Today's target is the HicB family antitoxin of a type II toxin-antitoxin system from Saprospiraceae bacterium, and the binder is a nanobody; each chain is numbered sequentially from its first residue.

Target: MVSQSDEILFTAHIKFDKASEMYYGYLPNLPAAQTFALNLDELYKNLNEVLNLCLEELSAEEISNAQSHFIGTALLRVKK

Starting binder: EVQLVESGGGLVQAGGSLRLSCVASGIIVRFDPLAWYRQPPGNERDWVATIWRGGTKYADSVKGRFTVSRDNAKNTLYLQMNSLEPEDTATYYCWDRFTEIWGQGTLVTVSS

Structure prediction before any mutation:
């Protein structure tokens, strides 16, 4: 069993790039981890690969600072 | 700070070849995706090619004639342009989508 302190969570932002007709993704807290893919399944794989490469070059403090504190999303309704 | 500096543009005859360079700082060309765009005189910028860790993709208008490559030791992206046509005349830019940073551009003029 891996303890809770061994998990590192990162948030990815995903966009569709109209010019190239590809999916683009990056980690806002670790922008060096960015990539493209032809579909979303490949984008997820590519992001994990680039993330792991970036982590190999980071100090423990840099990794700690790059962790996501994201806890969710919500829809807010406003009247026009 | 991200900086992208293009070079290698110039005047070339139709059918000729030219290699453009984009020297990057503040990003790692080995990992980071980069794109080439071009802006023909009096027109909007058009996407030319994108390179990322998993591959490359080209606009139909340049496929088979243009090739993107990297030199990781020099942190540099290249665009090899072969079989140039007058319609390839444009200012060529490299571009980082995350920062939305453009280089200053390098002018390519293809004479008939």
């Amino acid at each position: 069993m891996v303890s809770q302190s061994d998990e590192i969570l990162f948030t990815a932002h995903i966009k569709f790039d109209k010019a190239s007709e590809m999916y683009y993704g990056y980690l806002p807290n670790l922008p060096a981890a960015q990539t493209f893919a032809l579909n979303l399944d490949e984008l997820y794989k590519n992001l994990n690969e680039v993330l792991n490469l970036c982590l190999e070059e980071l100090s423990a403090e840099e990794i700690s600072n790059a962790q996501s504190h994201f806890i969710g999303t919500a829809l807010l309704r406003v009247k026009k | 700070e991200v900086q992208l500096v293009e070079s290698g543009g110039g005047l070339v005859q139709a059918g000729g070849s030219l290699r453009l360079s984009c020297v990057a700082s503040g990003i790692i060309v080995r990992f980071d995706p980069l794109a080439w765009y071009r802006q023909p005189p009096g027109n909007e910028r058009d996407w030319v090619a994108t390179i990322w860790r998993g591959g490359t993709k080209y606009a139909d208008s340049v496929k088979g004639r243009f090739t993107v490559s990297r030199d990781n030791a020099k942190n540099t992206l290249y665009l090899q342009m072969n079989s140039l046509e007058p319609e390839d005349t444009a200012t060529y830019y490299c571009w980082d989508r995350f920062t939305e940073i453009w280089g200053q551009g390098t002018l390519v003029t293809v004479s008939s």

Every structure and every outcome here was computed, not measured, so real experiments might show different effects on binding.

The first step was a single substitution, T50->I, in the binder's CDR2. In the starting design, T50 lay against M22 and F36, two residues on the target's strands. The substitution trades a small side chain with a hydroxyl for a larger, wholly nonpolar one. The variant underperformed the starting design in silico, so the starting design remained the current lead. The model gave no reliable placement for I50, so the contacts can't explain the result. One possibility is that the space beside M22 and F36 doesn't suit the extra bulk.

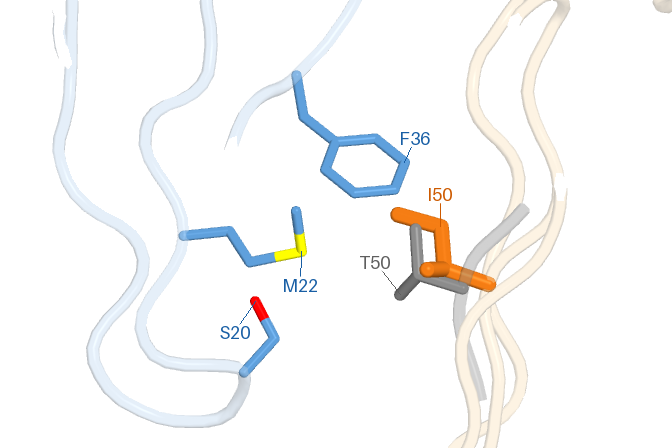
Close-up of T50->I, with the old side chain in gray, the new one in orange and target residues S20, M22 and F36 in blue. Dashes in these pictures mark polar contacts in a single prediction; the description keeps to bonds found in a majority of the models.

Next came a pair, I28->D/F98->R. I28, in CDR1, had no steady contact with the target. F98, in CDR3, rested on Y26 and P31 of the target. Both substitutions put a charge where there had been a nonpolar side chain. Together they were predicted to be damaging, and the lead stayed put. Neither new residue was placed with confidence. A likely reason is that R98 is a poor match for the largely nonpolar surface of Y26 and P31, though the pair doesn't separate its effect from that of D28.

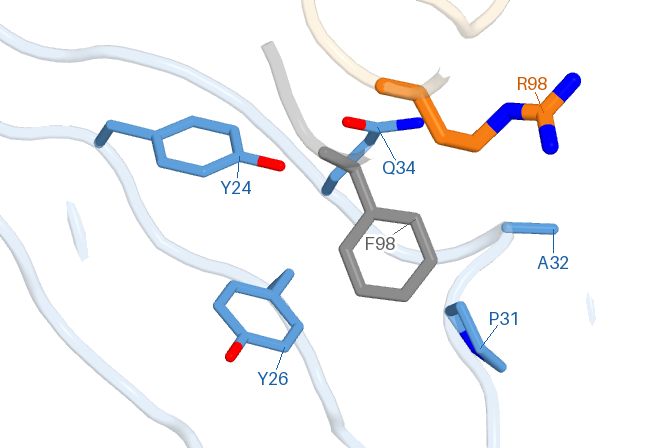
Close-up of F98->R, with target residues Y24, Y26, P31, A32 and Q34.

The third step was P33->W/W52->V. P33, in CDR1, sat against Q34, T35 and F36 of the target. W52, in CDR2, covered M22 and F36, and its side chain also hydrogen-bonded to the backbone of F36. So one position gained a large aromatic ring while the other lost one. Computed binding went down sharply, and both substitutions were dropped. The model offered no dependable pose. Valine can't form the side-chain hydrogen bond that W52 made, which may account for part of the loss; how much W33 added is unknown.

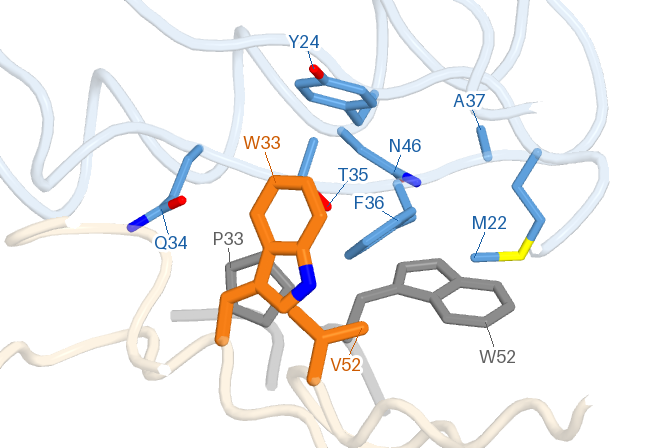
Close-up of P33->W/W52->V, with target residues M22, Y24, Q34, T35, F36, A37 and N46.

Then D32->Q/T50->P was tried on the same lead. D32, in CDR1, only grazed A32 and Q34 of the target, while T50 still lay on M22 and F36. The variant underperformed in silico, and the lead was unchanged. Again there was no trustworthy pose to read. Proline restricts the backbone, which may have disturbed CDR2, but the two substitutions were not tested apart.

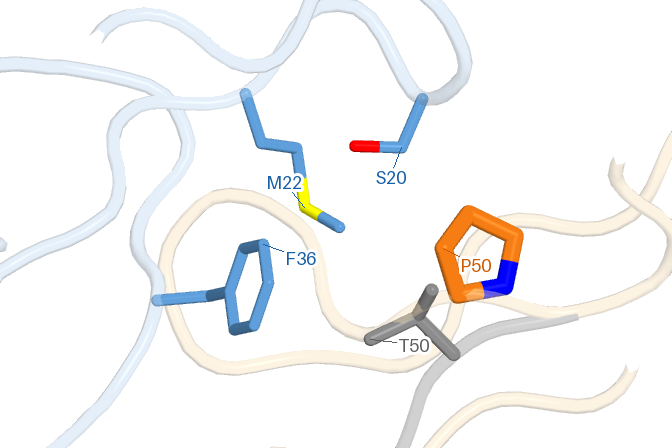
Close-up of T50->P, the variant laid onto the earlier design's pose, with target residues S20, M22 and F36.

D32->Q returned in the following step, this time beside a CDR3 change: D32->Q/D96->K. Both aspartates were at the edge of the contact area, D32 lightly touching A32 and Q34 of the target, and D96 lightly touching Q34. The pair removes two negative charges and adds a positive one. It was predicted to be damaging, and neither substitution was carried forward. With no confident placement for either residue, the contacts don't say why. Both new side chains are longer than aspartate, and that length may not suit the space near Q34.

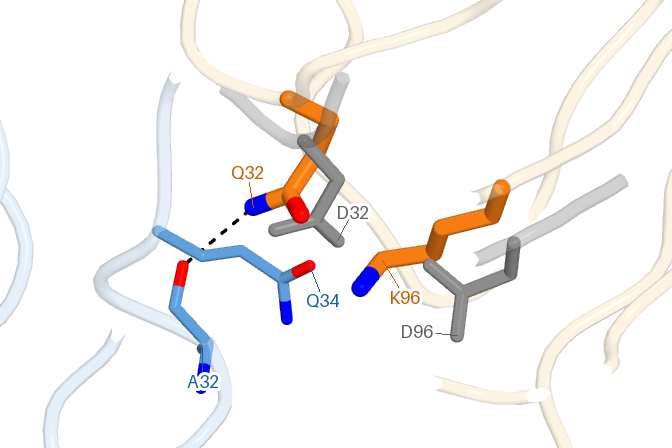
Close-up of D32->Q/D96->K, with target residues A32 and Q34.

The next step, T50->S/F98->Y, was chemically gentler. Serine keeps threonine's hydroxyl but loses its methyl group; tyrosine keeps phenylalanine's ring and adds a hydroxyl. The old residues touched M22 and F36 (T50) and Y26 and P31 (F98). Even so, computed binding went down, and the lead held. The new side chains had no reliable pose. The lost methyl, the added hydroxyl or both could be responsible.

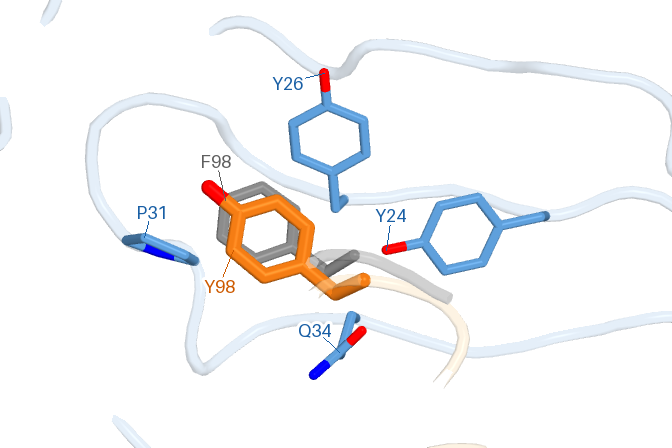
Close-up of F98->Y, with target residues Y24, Y26, P31 and Q34.

W52->Q/R97->L followed. W52 was still covering M22 and F36 and hydrogen-bonding to the backbone of F36. R97, in CDR3, lay over D17, Y24 and F36 of the target and formed a salt bridge with D17. The variant fell far behind the lead in silico, and both substitutions were discarded. No confident pose came out of the model. Leucine carries no charge and can't pair with D17, while glutamine has no aromatic ring to cover M22 and F36; either loss could plausibly hurt.

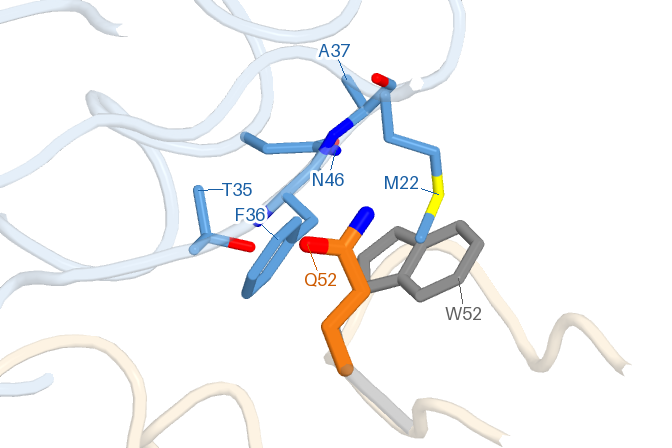
Close-up of W52->Q, the variant laid onto the earlier design's pose, with target residues M22, T35, F36, A37 and N46.

Proline came back at position 50 in T50->P/F98->L. T50 had its usual contacts with M22 and F36, and F98 its contacts with Y26 and P31. Leucine stays nonpolar but gives up the aromatic ring. This variant was predicted to be strongly damaging, and the lead did not change. The model could not place either new residue with confidence. Proline's restraint on the backbone is again a reasonable suspect, but leucine's share can't be read from this pair.

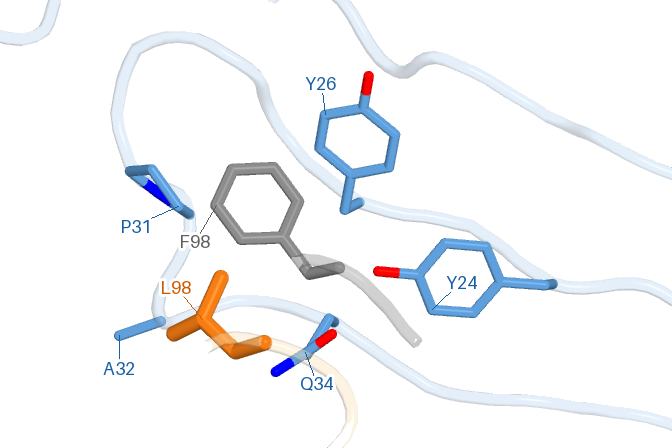
Close-up of F98->L, with target residues Y24, Y26, P31, A32 and Q34.

The next substitution stood alone: R53->Y, in CDR2. R53 formed a salt bridge with E49 on the target's helix and also lay against L53 of the target. Tyrosine gives up the positive charge and brings an aromatic ring. The variant outperformed the lead in silico and became the current lead. Y53 now rested on V50 and L53 of the target, and the salt bridge was gone. It seems that an aromatic surface over these two nonpolar residues was worth more, in the prediction, than the charge pair with E49.

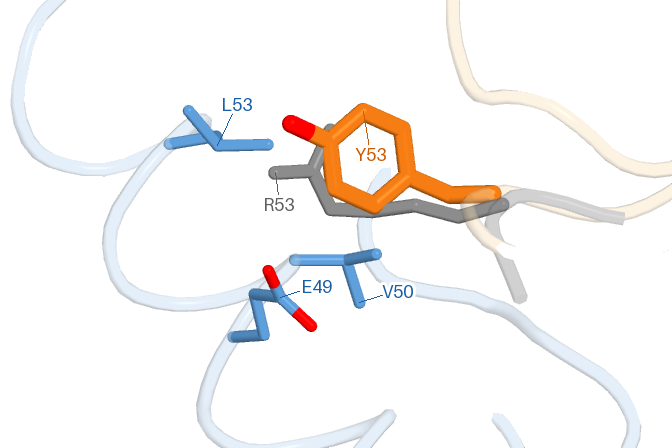
Close-up of R53->Y, with target residues E49, V50 and L53.

With Y53 in place, W52->H was tested by itself. W52 had the same contacts as before: M22, F36 and the hydrogen bond to the backbone of F36. Histidine is also aromatic, but smaller and more polar. Computed binding dropped steeply, and W52 was retained. H52 had no confident pose. Because nothing else changed, the loss belongs to this substitution, and the smaller ring probably covers less of M22 and F36.

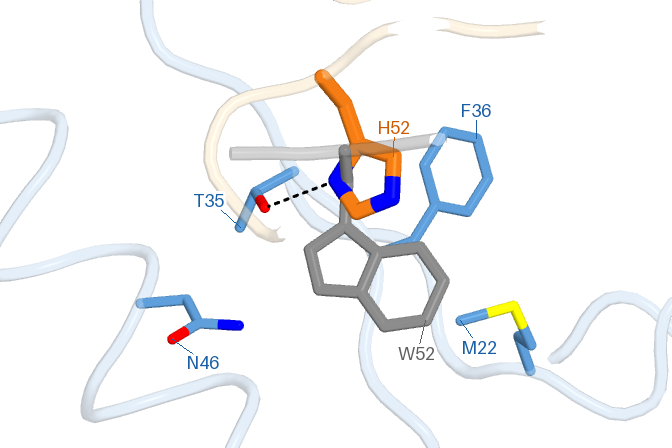
Close-up of W52->H, with target residues M22, T35, F36 and N46.

Phenylalanine then went in at two positions, P33->F/W52->F. In the current lead, P33 touched Q34 and F36, and W52 kept the contacts just described. The variant underperformed, and the lead stood. This time there was a pose to examine. F33 lay on Q34 and T35, and F52 still covered M22 and F36 but lacked the hydrogen bond to the F36 backbone. Elsewhere, Y53 gained a backbone hydrogen bond to T35, a side-chain one to E49 and a contact with N46. Those gains did not rescue the design; the hydrogen bond lost at position 52 may be part of the reason.

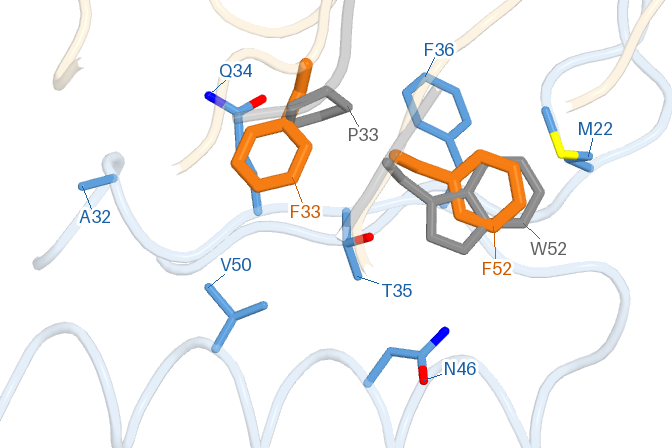
Close-up of P33->F/W52->F, with target residues M22, A32, Q34, T35, F36, N46 and V50.

Y53->K/F98->L came next. Y53 rested on V50 and L53 of the target, F98 on Y26 and P31. The pair was predicted to be damaging and was not kept. Yet K53 still touched V50 and L53, and L98 touched Y26 and P31 and added Q34. Counting contacts therefore doesn't explain the drop. A charged, flexible lysine is probably a weaker partner for V50 and L53 than an aromatic ring.

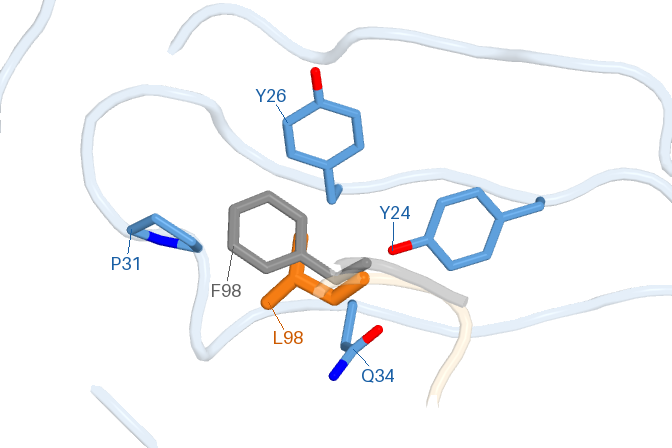
Close-up of F98->L, with target residues Y24, Y26, P31 and Q34.

The following step changed two neighbors in CDR3, R97->N/F98->T. R97 was still paired with D17 and lying over Y24 and F36, with F98 on Y26 and P31. Both replacements are smaller, polar and uncharged. The variant underperformed the lead, which was kept. N97 hydrogen-bonded to Y24 and Q34 and still touched Y24 and F36, but its contact with D17 was gone. T98 hydrogen-bonded to Q34 through both backbone and side chain, and no longer touched Y26 or P31. The binder's Y37 also lost its contact with A19. The new hydrogen bonds apparently did not make up for the lost charge pair and nonpolar contact.

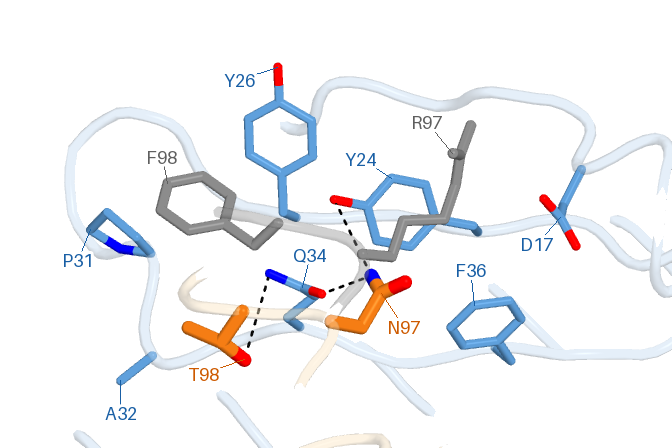
Close-up of R97->N/F98->T, with target residues D17, Y24, Y26, P31, A32, Q34 and F36.

The same two positions changed again in R97->K/F98->L. The starting contacts were the same: R97 with D17, Y24 and F36, and F98 with Y26 and P31. Lysine is positively charged, like arginine, and leucine is nonpolar, like phenylalanine. The pair was predicted to be advantageous, and both substitutions entered the current lead. K97 kept the salt bridge with D17 and the contacts with Y24 and F36, while L98 touched Y26, P31 and also Q34. Retaining the character of both side chains fits the result, though the credit can't be divided between them.

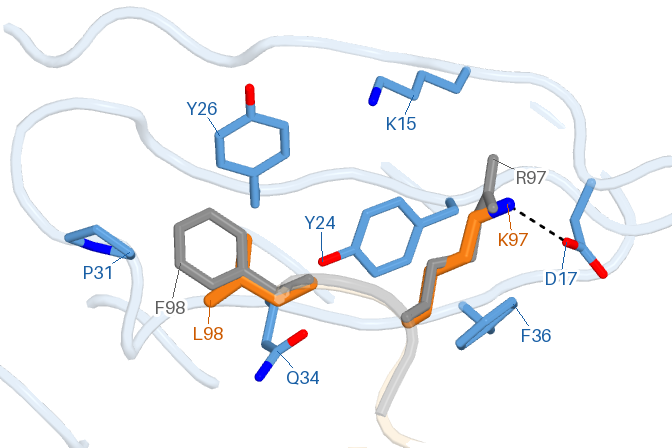
Close-up of R97->K/F98->L, with target residues K15, D17, Y24, Y26, P31, Q34 and F36.

From that lead, F31->N/D32->N altered CDR1. F31 lay against L53 of the target, and D32 lightly touched A32 and Q34. One asparagine replaces an aromatic ring, the other a negative charge. Computed binding went up, and the pair became part of the lead. N31 still touched L53, N32 hydrogen-bonded to Q34, and D96 of the binder gained a hydrogen bond to Q34 as well. The added polar contacts with Q34 are a plausible reason, but the two substitutions were never separated.

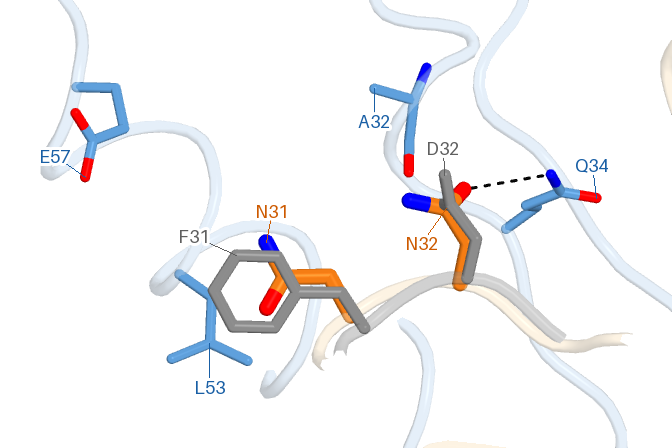
Close-up of F31->N/D32->N, with target residues A32, Q34, L53 and E57.

P33->I was then tried alone on this lead. P33 sat against Q34, T35 and F36. Isoleucine is also nonpolar, but bulkier and without proline's ring. It underperformed in silico, and P33 stayed. I33 actually touched more: Y24, Q34, T35 and F36, plus a backbone hydrogen bond to Q34. R30 gained a salt bridge with E57, N31 a hydrogen bond to the backbone of A32, and L98 a contact with Y24. Meanwhile N31 lost L53, T50 lost M22, and K57 lost L38. Perhaps the bulkier side chain shifted its neighbors at a net cost.

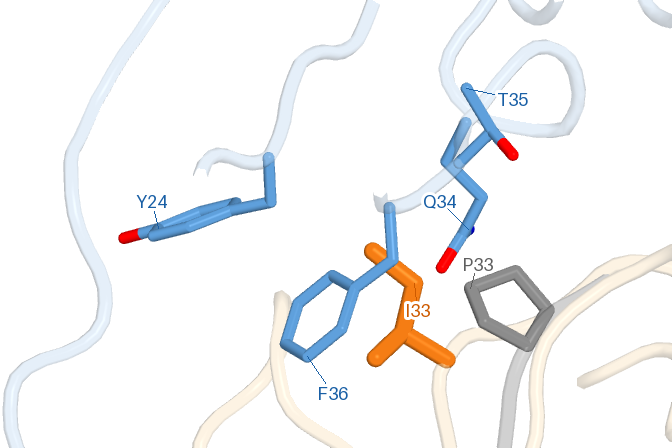
Close-up of P33->I, with target residues Y24, Q34, T35 and F36.

That leaves the lead from the F31->N/D32->N step as the best design overall. It carries F31->N, D32->N, R53->Y, R97->K and F98->L, and it is predicted to bind far better than the starting design, with moderate confidence in the modeled interface.

Best design: EVQLVESGGGLVQAGGSLRLSCVASGIIVRNNPLAWYRQPPGNERDWVATIWYGGTKYADSVKGRFTVSRDNAKNTLYLQMNSLEPEDTATYYCWDKLTEIWGQGTLVTVSS

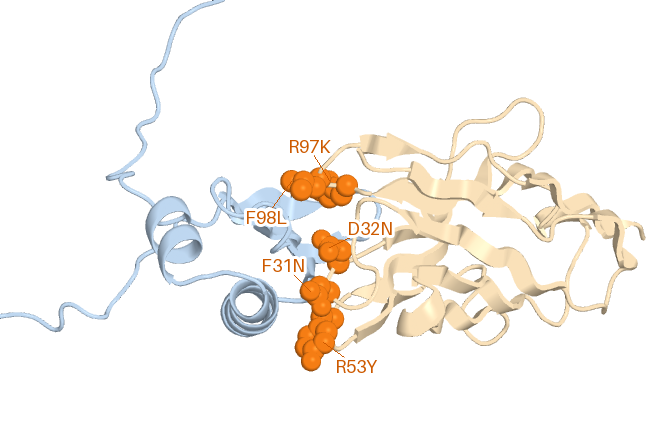
The whole final complex, with the target in pale blue, the binder in pale orange and the side chains that differ from the start as orange spheres.

So what does this target want from a binder, as far as the predictions go? They favor tryptophan at position 52, where it covers M22 and F36 and hydrogen-bonds to the F36 backbone. Histidine alone was costly there, and valine, glutamine and phenylalanine all appeared in losing pairs. At position 53 they favor an aromatic side chain over V50 and L53: tyrosine beat arginine directly, while lysine lost only in company.

Position 97 appears to need a positive charge to meet D17, since leucine and asparagine were both in losing pairs. Position 98 looks best nonpolar against Y26 and P31. Leucine sits there in the best design, but it also appeared in two losing pairs, so its own value is unsettled.

Near Q34, short polar side chains are favored: N32 and D96 in the best design, with glutamine at 32 and lysine at 96 doing worse in combinations. T50 and P33 are best left alone. Isoleucine lost at each on its own, and the other replacements lost in pairs. The broader caution is that extra contacts did not guarantee a better prediction; what the neighbors lost mattered too.